The target is a cyclophilin-like domain-containing protein from Actinomycetes.

Target sequence: MGTAIRFRNVHTFIDVTIDEDNPTVRSLIDQLPLTNLNFADNAGLEKLVRLPHKLTIAGSPASGIHPGDLICFTPWNSIAFWYDPAGYKPNKKLVHLGRYRATMTQLEQITAAPVTAEVLTA

Starting antibody Fv, with heavy (HC) and light (LC) chains each numbered sequentially: VH: QVQLVQSGAEVKKPGASVKVSCKASGYTFTDHFLHWVRQAPGQGLEWMGRIHPEDDFAKYAPRLQDRVTMTRDTSTSTVYMELSSLRSEDTAVYYCARLVSTQRNYRDVWGQGTTVTVSS VL: DVVMTQSPLSLPVTLGQPASISCKSSQSLENYLFGNLLNWFQQRPGQSPRRLIYKASNRDSGVPDRFSGSGSGTDFTLKISRVEAEDVGVYYCMQLQQLPLTFGQGTRLEIK

Here is the predicted structure of the unmutated complex.
């Protein structure tokens, strides 16, 4: 797992380190690059976007949520940068995709313009 | 024990500025937003904004954003709220609060309040 | 902005009788993961607000079981099954679904 995904727009970028190999994260990577992703804030807790193509869910373990997680919410086919809630119990509707580090400024900037997601090659 | 301790009462003239402090203890200061809420005499509660102490990032209520600034000092675990161009309608008790909406194991904590009086 | 409307604004109650406070929001407060992001606060005279209920129906630690919250979506209710003298104060609902956070106008509970 040395794979990273860069989420970038005209203002900033956030790199997500893939730290878990599951069918959902592989499904996401198989769809990259994705363009024109419009992240929005939800409830002051996460920056999320619904993906244009279904992710594979079967076979992926349930996840909790911690700040710094990139998480898929399976019923919405969405991914999100979580930044406020912590310590939630694992839930089958949540799949862990990776870890990120970002300031609140970067998280605000990621919602300010359309985002391209792409695999970073070594 | 989680505590938020605010600075003392202030009396100001119209047009001045006021800066209220809120010192946090009993938890990791940089992990949680701190909010400011004010209450004019005999009136309800008004949210003013919040700050994330890790990177000094703040969001303000649209009604106040031109006059309010929130900052922090991580070395003293203290958040500050400054309100400029004071008017008589800014007379209020100002509260800092750690507001936690989603987690069962964390509770809201409010400071004791700081009375700011604006009079000519 | 989400507008929060409380009723009644003044609530005189005889000791030992029930009280009920309504809170309505201009938009749904249902969060897809956490349920209804609506909290209730009590403010006794001269004191800071105190959270009573979080996520519409969950009592905070140390809050007497005579307090209960219910409702979903846009319509919420705080009930006190038997009012005691210590319950005098102002009660506020607050939505946490989106910024800016907004409160209802408050309901002043008094013993008549």
């Amino acid at each position: 797992m040395g794979t990273a995904i860069r989420f970038r727009n005209v203002h900033t970028f956030i790199d997500v380190t893939i730290d878990e190999d599951n069918p959902t994260v592989r499904s996401l990577i198989d769809q990259l690059p994705l363009t024109n992703l419009n992240f929005a804030d939800n409830a002051g807790l996460e920056k999320l976007v619904r993906l244009p193509h279904k992710l594979t869910i079967a076979g992926s373990p349930a996840s909790g949520i911690h700040p710094g997680d990139l998480i898929c919410f399976t019923p919405w086919n969405s991914i999100a940068f979580w930044y406020d809630p912590a310590g939630y119990k694992p839930n089958k509707k949540l799949v862990h995709l990776g870890r990120y580090r970002a300031t609140m400024t970067q998280l605000e900037q990621i919602t300010a313009a359309p985002v391209t997601a792409e695999v970073l090659t070594a | 024990q989680v505590q938020l301790v605010q600075s003392g009462a202030e009396v100001k003239k119209p047009g001045a500025s006021v800066k209220v402090s809120c010192k946090a203890s009993g938890y990791t200061f940089t992990d949680h937003f701190l909010h400011w809420v004010r209450q004019a005499p005999g009136q309800g509660l008004e949210w003013m904004g919040r700050i994330h102490p890790e990177d000094d990032f703040a969001k303000y209520a649209p009604r106040l954003q031109d006059r309010v600034t929130m900052t922090r000092d991580t070395s003293t675990s203290t958040v500050y709220m400054e309100l400029s161009s004071l008017r008589s309608e800014d007379t209020a008790v100002y509260y800092c609060a750690r507001l936690v909406s989603t987690q069962r194991n964390y509770r809201d904590v409010w400071g004791q309040g700081t009375t700011v009086t604006v009079s000519s | 902005d989400v507008v929060m409307t409380q009723s009644p604004l003044s609530l005189p109650v005889t000791l030992g009788q029930p009280a009920s406070i309504s809170c309505k929001s201009s938009q749904s407060l249902e969060n897809y993961l956490f349920g209804n992001l609506l909290n209730w606060f009590q403010q006794r005279p001269g004191q800071s607000p105190r959270r009573l209920i979080y996520k519409a129906s969950n009592r905070d630690s140390g809050v007497p079981d005579r307090f209960s919250g219910s409702g979903s979506g846009t319509d919420f209710t705080l009930k006190i099954s038997r009012v005691e003298a210590e319950d005098v104060g102002v009660y506020y609902c607050m939505q946490l679904q989106q910024l800016p956070l907004t409160f209802g106008q408050g309901t002043r509970l008094e013993i008549k």

All structures here are modelled, and every verdict on binding is a prediction drawn from them rather than a measurement.

## Candidate 1

How does HC p.Phe57Leu/p.Thr102Ile fare against the starting design, the first reference? It comes out behind in the prediction. In the reference, HC Phe57 in CDR-H2 lies against target Met104, Thr105 and Glu108, while HC Thr102 in CDR-H3 meets target Leu45. The candidate cannot be placed reliably, so the missing aromatic ring is only a possible cause.

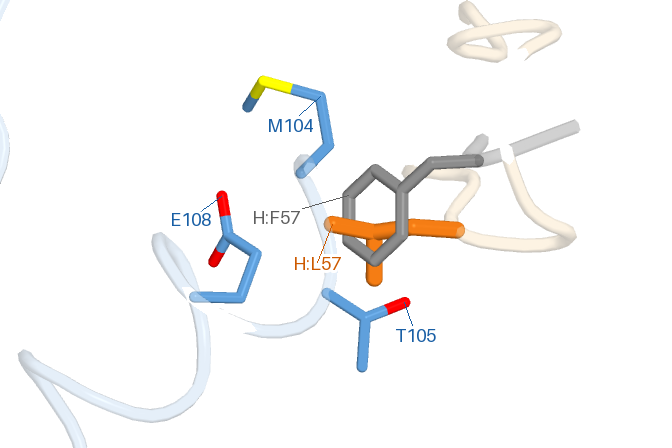
HC p.Phe57Leu, with the old side chain gray, the new one orange, and target Met104, Thr105 and Glu108 blue. Dashes in these pictures mark polar contacts in a single prediction; some don't hold up in repeat predictions, and the text doesn't count them.

## Candidate 2

What does LC p.Asn31Gln/p.Leu99Phe do? It comes out far ahead in the prediction and becomes the reference. In CDR-L1, LC Asn31 only grazes target Asn42 and Ala43, whereas the longer glutamine reaches target Leu45. In CDR-L3, LC Phe99 covers target Gly44, where leucine has no lasting contact; glycine leaves its backbone accessible to a flat ring. LC Leu33 also gains contact with target Phe73 and a backbone hydrogen bond to target Tyr88. Either mutation, or both, could be responsible.

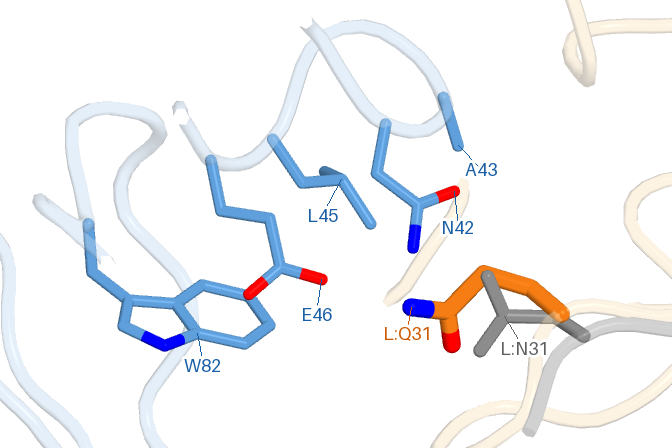
LC p.Asn31Gln with target Asn42, Ala43 and Leu45.

## Candidate 3

Does HC p.Glu54Gly with LC p.Leu101Arg change the picture? The prediction is about level, and the reference stays. HC position 54 in CDR-H2 has no stable contact either way. LC Arg101 in CDR-L3 adds a hydrogen bond to the backbone of target Ala43, and HC Arg50 gains a salt bridge to target Asp84. However, HC Asp55 loses its hydrogen bonds to target Thr105, perhaps cancelling the gains.

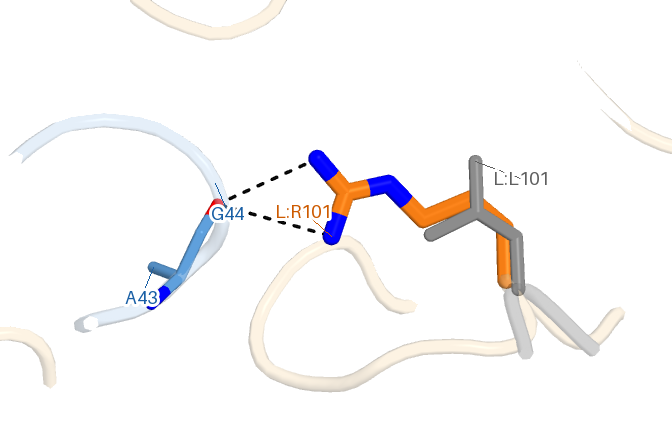
LC p.Leu101Arg with target Ala43 and Gly44.

## Candidate 4

What follows from HC p.Phe33Pro with LC p.Tyr32Glu? The candidate falls far behind in the prediction, with no dependable placement. In the reference, HC Phe33 in CDR-H1 rests on target Tyr83 and Met104. LC Tyr32 in CDR-L1 hydrogen-bonds to target Glu46 and nestles against target Leu48, Phe73 and Trp76. Losing two aromatic rings and bringing an acid near another acid plausibly both hurt.

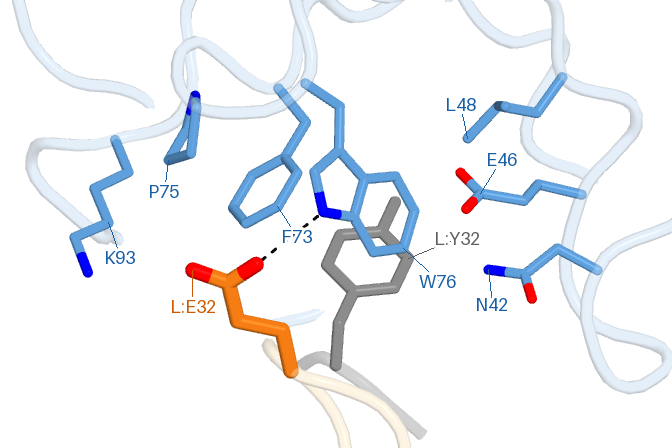
LC p.Tyr32Glu with target Glu46, Leu48, Phe73 and Trp76.

## Candidate 5

Where does HC p.Gln103Thr with LC p.Leu101Arg land? It roughly ties in the prediction and is not kept. In CDR-H3, HC Thr103 retains glutamine's contact with target Ala86 and adds target Tyr88. LC Arg101 again bonds to the backbone of target Ala43, but LC Gln31 slips off target Leu45, possibly offsetting these additions.

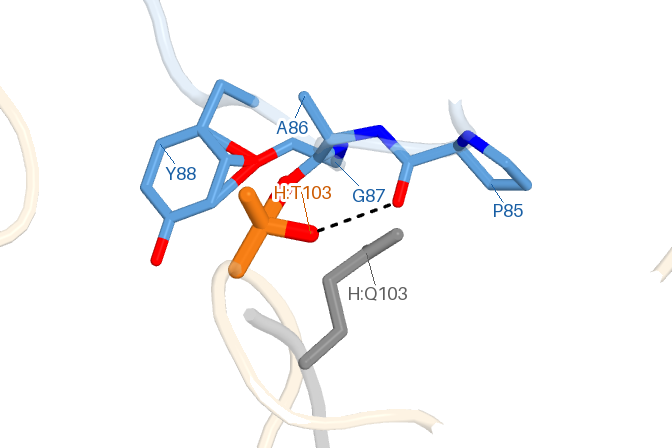
HC p.Gln103Thr with target Ala86 and Tyr88.

## Candidate 6

How about HC p.His32Met with LC p.Gln31Ser? This pair comes out behind in the prediction. HC Met32 in CDR-H1 newly reaches target Pro85, as do several CDR-H3 residues, but the short LC Ser31 loses target Leu45. The salt bridge from HC Lys59 to target Glu108 and the packing of LC Leu33 against target Tyr88 also disappear. The losses apparently outweigh the gains.

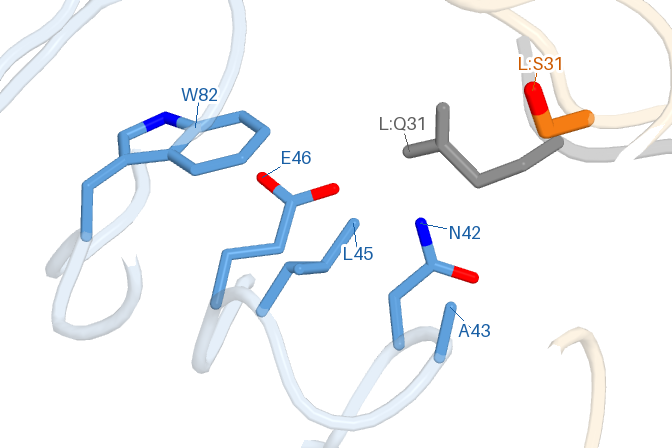
LC p.Gln31Ser with target Asn42, Leu45 and Trp82.

## Candidate 7

What do the aromatic side chains of HC p.His52Tyr/p.Gln103Phe bring? They put the candidate behind in the prediction. HC position 52 in CDR-H2 still meets target Met104, and HC position 103 still meets target Ala86, so the extra bulk finds no new partners. HC Asp55 loses a hydrogen bond to target Thr105, which may contribute.

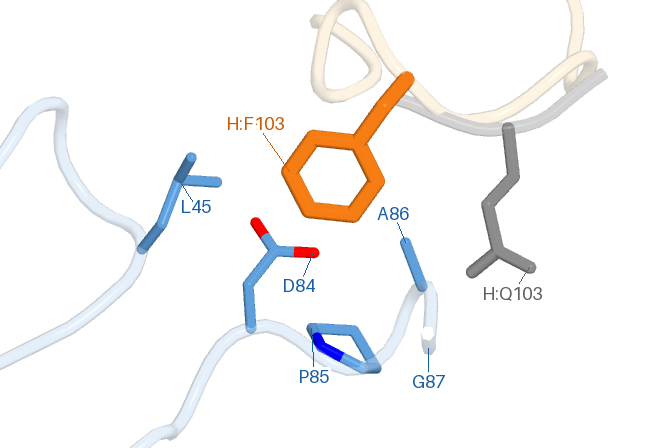
HC p.Gln103Phe with target Asp84, Pro85 and Ala86.

## Candidate 8

What happens when HC p.Asp56Gly accompanies LC p.Leu101Arg? The candidate comes out ahead in the prediction, and both mutations enter the reference. Unlike leucine, LC Arg101 bonds to the backbone of target Ala43, while HC position 56 in CDR-H2 holds no contact before or after. That bond also appears in two level candidates, so contacts alone do not explain the gain. Glycine may let the loop turn more easily.

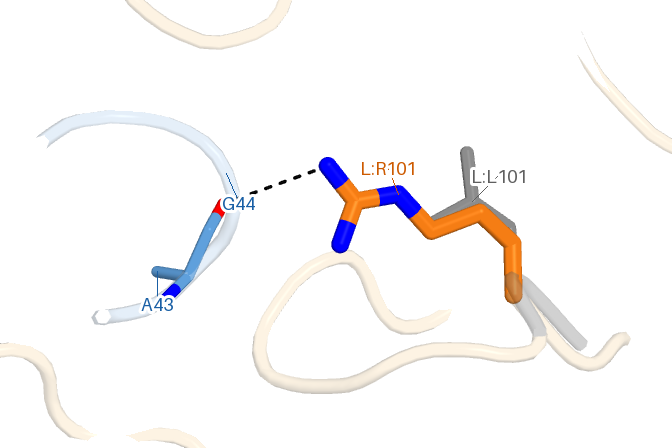
LC p.Leu101Arg beside target Ala43 and Gly44.

## Candidate 9

How does LC p.Phe34Met/p.Arg101Met compare? It runs about even in the prediction, leaving the reference unchanged. LC Phe34 in CDR-L1 touches target Leu45, Trp82 and Tyr88; the flexible methionine trades the first for target Ala86. LC Met101 loses the bond to target Ala43, and the HC Lys59 salt bridge goes. New hydrogen bonds from HC Gln103 to target Pro85 and LC Gln31 to target Asn42 may compensate.

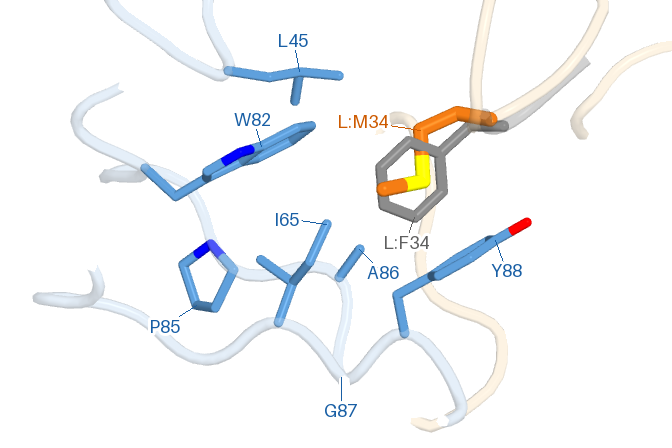
LC p.Phe34Met with target Leu45, Trp82, Ala86 and Tyr88.

## Candidate 10

What is the effect of HC p.Arg50Leu/p.Lys59Pro? The prediction puts it far behind. HC Arg50 only brushes target Gly44 and Tyr83, HC Lys59 pairs with target Glu108, and neither replacement holds a contact. Candidate 9 loses that salt bridge yet stays level, so distortion of CDR-H2 seems a likelier cause. Consistent with this, HC Asp55 and Phe57 both lose contacts with target Thr105.

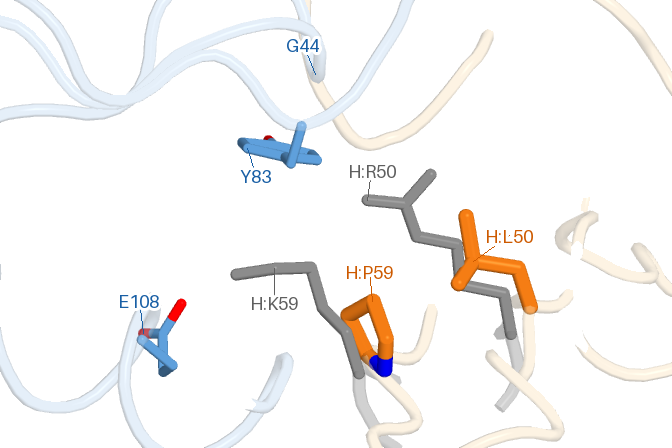
HC p.Arg50Leu/p.Lys59Pro with target Gly44, Tyr83 and Glu108.

## Candidate 11

Where does LC p.Phe34Thr/p.Gln97Val stand? It is about level in the prediction and is not carried forward. The small LC Thr34 keeps only target Tyr88, while LC position 97 in CDR-L3 skims target Ala43 either way. The HC Lys59 salt bridge and the LC Leu33 backbone bond also vanish. The contacts do not explain why these losses are tolerated.

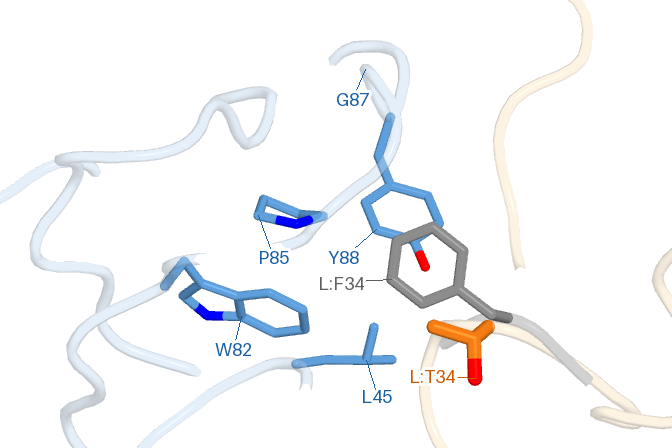
LC p.Phe34Thr with target Leu45, Trp82 and Tyr88.

## Candidate 12

What comes of combining HC p.Glu54Gly/p.Gln103Thr? The pair moves ahead in the prediction and becomes the reference. HC position 54 still has no regular partner. HC Thr103 gives up glutamine's hydrogen bond to the backbone of target Asp84 and only grazes target Pro85 and Ala86, while HC Asp55 gains packing against target Met104. A better-seated CDR-H2 is one possible reason. Both mutations appear earlier in level candidates, so context seems to matter.

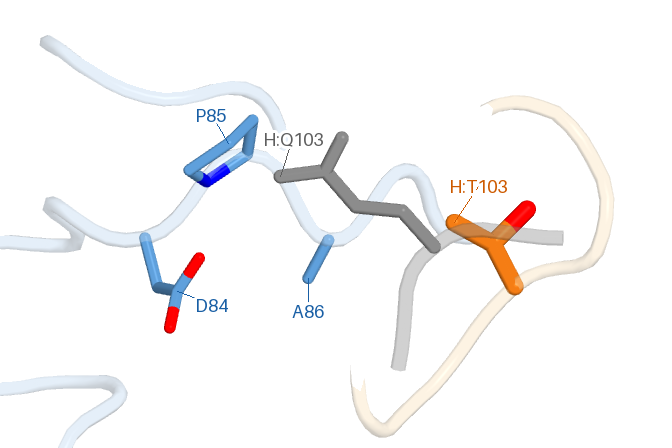
HC p.Gln103Thr with target Asp84, Pro85 and Ala86.

## Candidate 13

How does LC p.Gln31Asn/p.Tyr32Asp perform? It ends up behind in the prediction. LC Asn31 replaces glancing contacts with a hydrogen bond to target Asn42. LC Asp32 still touches target Phe73 and Trp76, bonding to the latter, but loses target Glu46 and Leu48. HC Arg50 also loses its salt bridge to target Asp84, and LC Leu33 leaves target Trp82. A short acid probably fills this largely nonpolar patch less well than tyrosine.

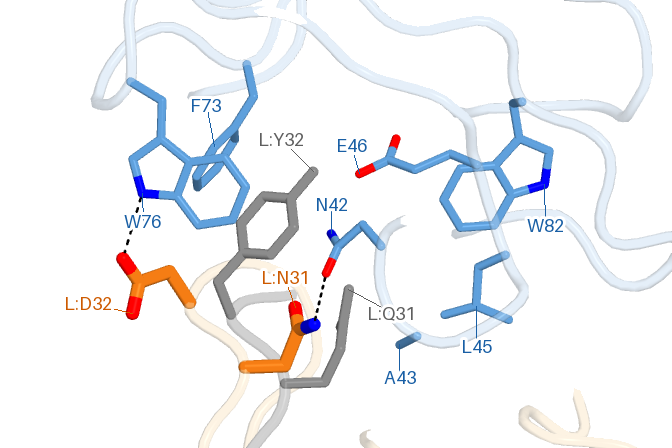
LC p.Gln31Asn/p.Tyr32Asp with target Asn42, Glu46, Phe73 and Trp76.

## Candidate 14

What about HC p.Asp55Tyr with LC p.Phe34Ile? It comes out far behind in the prediction, and its position on the target is uncertain. In the reference, HC Asp55 hydrogen-bonds to the backbone of target Met104 and Thr105, much as aspartate often caps a helix, a role tyrosine is ill shaped for. LC Phe34 touches target Leu45, Trp82, Ala86 and Tyr88, but its position tolerates other replacements. Suspicion therefore falls on the HC mutation, though it is not tested alone.

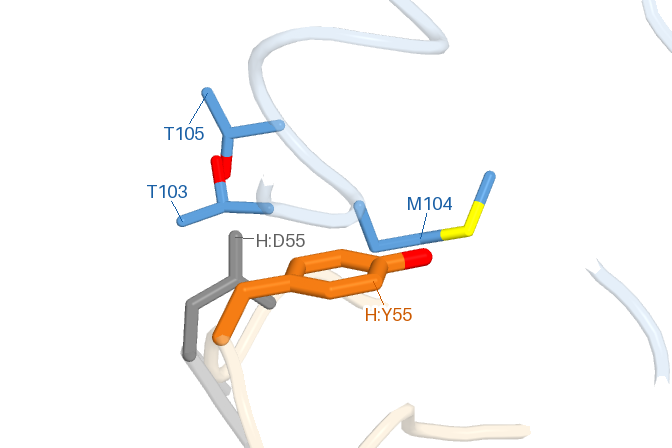
HC p.Asp55Tyr laid onto the earlier design's pose, with target Thr103, Met104 and Thr105.

## Candidate 15

Which way does HC p.His52Ile with LC p.Gln31Trp go? It lands far behind in the prediction. HC Ile52 keeps target Met104, and LC Trp31 turns faint contacts into packing against target Asn42, Ala43, Leu45, Glu46 and Trp82, with a hydrogen bond to the first. Yet HC Phe33 trades target Met104 for Pro85, HC Arg50 loses target Asp84, and HC Asp55 loses target Thr103. Either mutation may shift the heavy chain out of place.

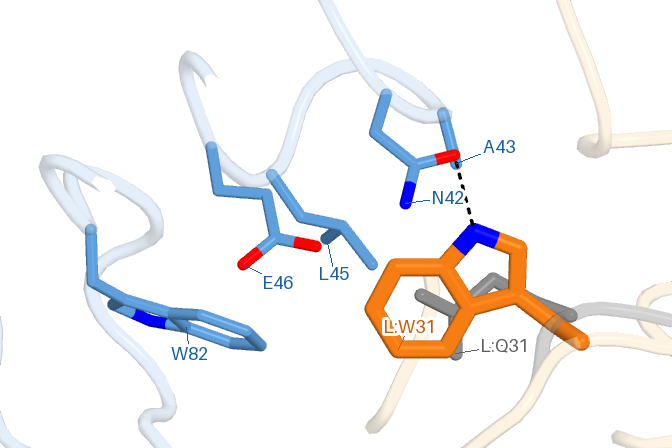
LC p.Gln31Trp with target Asn42, Ala43, Leu45, Glu46 and Trp82.

## What the predictions favor

Candidate 12 is the best overall, far ahead of the start in the prediction and with a confidently modelled interface. It carries HC p.Glu54Gly/p.Asp56Gly/p.Gln103Thr and LC p.Asn31Gln/p.Leu99Phe/p.Leu101Arg.

Final sequence: VH: QVQLVQSGAEVKKPGASVKVSCKASGYTFTDHFLHWVRQAPGQGLEWMGRIHPGDGFAKYAPRLQDRVTMTRDTSTSTVYMELSSLRSEDTAVYYCARLVSTTRNYRDVWGQGTTVTVSS VL: DVVMTQSPLSLPVTLGQPASISCKSSQSLEQYLFGNLLNWFQQRPGQSPRRLIYKASNRDSGVPDRFSGSGSGTDFTLKISRVEAEDVGVYYCMQLQQFPRTFGQGTRLEIK

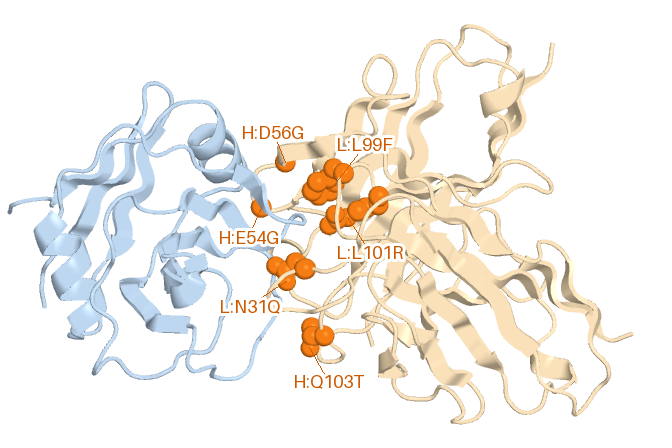
The final complex, with the target pale blue, the binder pale orange and side chains that differ from the start as orange spheres.

The predictions favor two anchoring regions. HC Phe33, His52 and Phe57 gather their rings around target Met104, while the short, acidic HC Asp55 bonds to the helix backbone there. LC Tyr32, Leu33 and Phe34 cover the target's aromatic patch of Phe73, Trp76, Trp82 and Tyr88, with LC Tyr32 also bonding to target Glu46. LC position 34 appears forgiving.

Around these, the favored design has glycines flanking HC Asp55, a compact HC Thr103, a mid-sized polar LC Gln31, a flat LC Phe99 over target Gly44, and arginines at HC 50 and LC 101 reaching target Asp84 and the backbone of target Ala43, respectively.

Because the mutations come in pairs, each warning is an inference: the predictions disfavor prolines at HC 33 and 59, acids at LC 32, leucine at HC 57, replacement of HC His52, and bulky rings at HC 55 or LC 31. Extra contacts seem to count for little when they unsettle the anchors.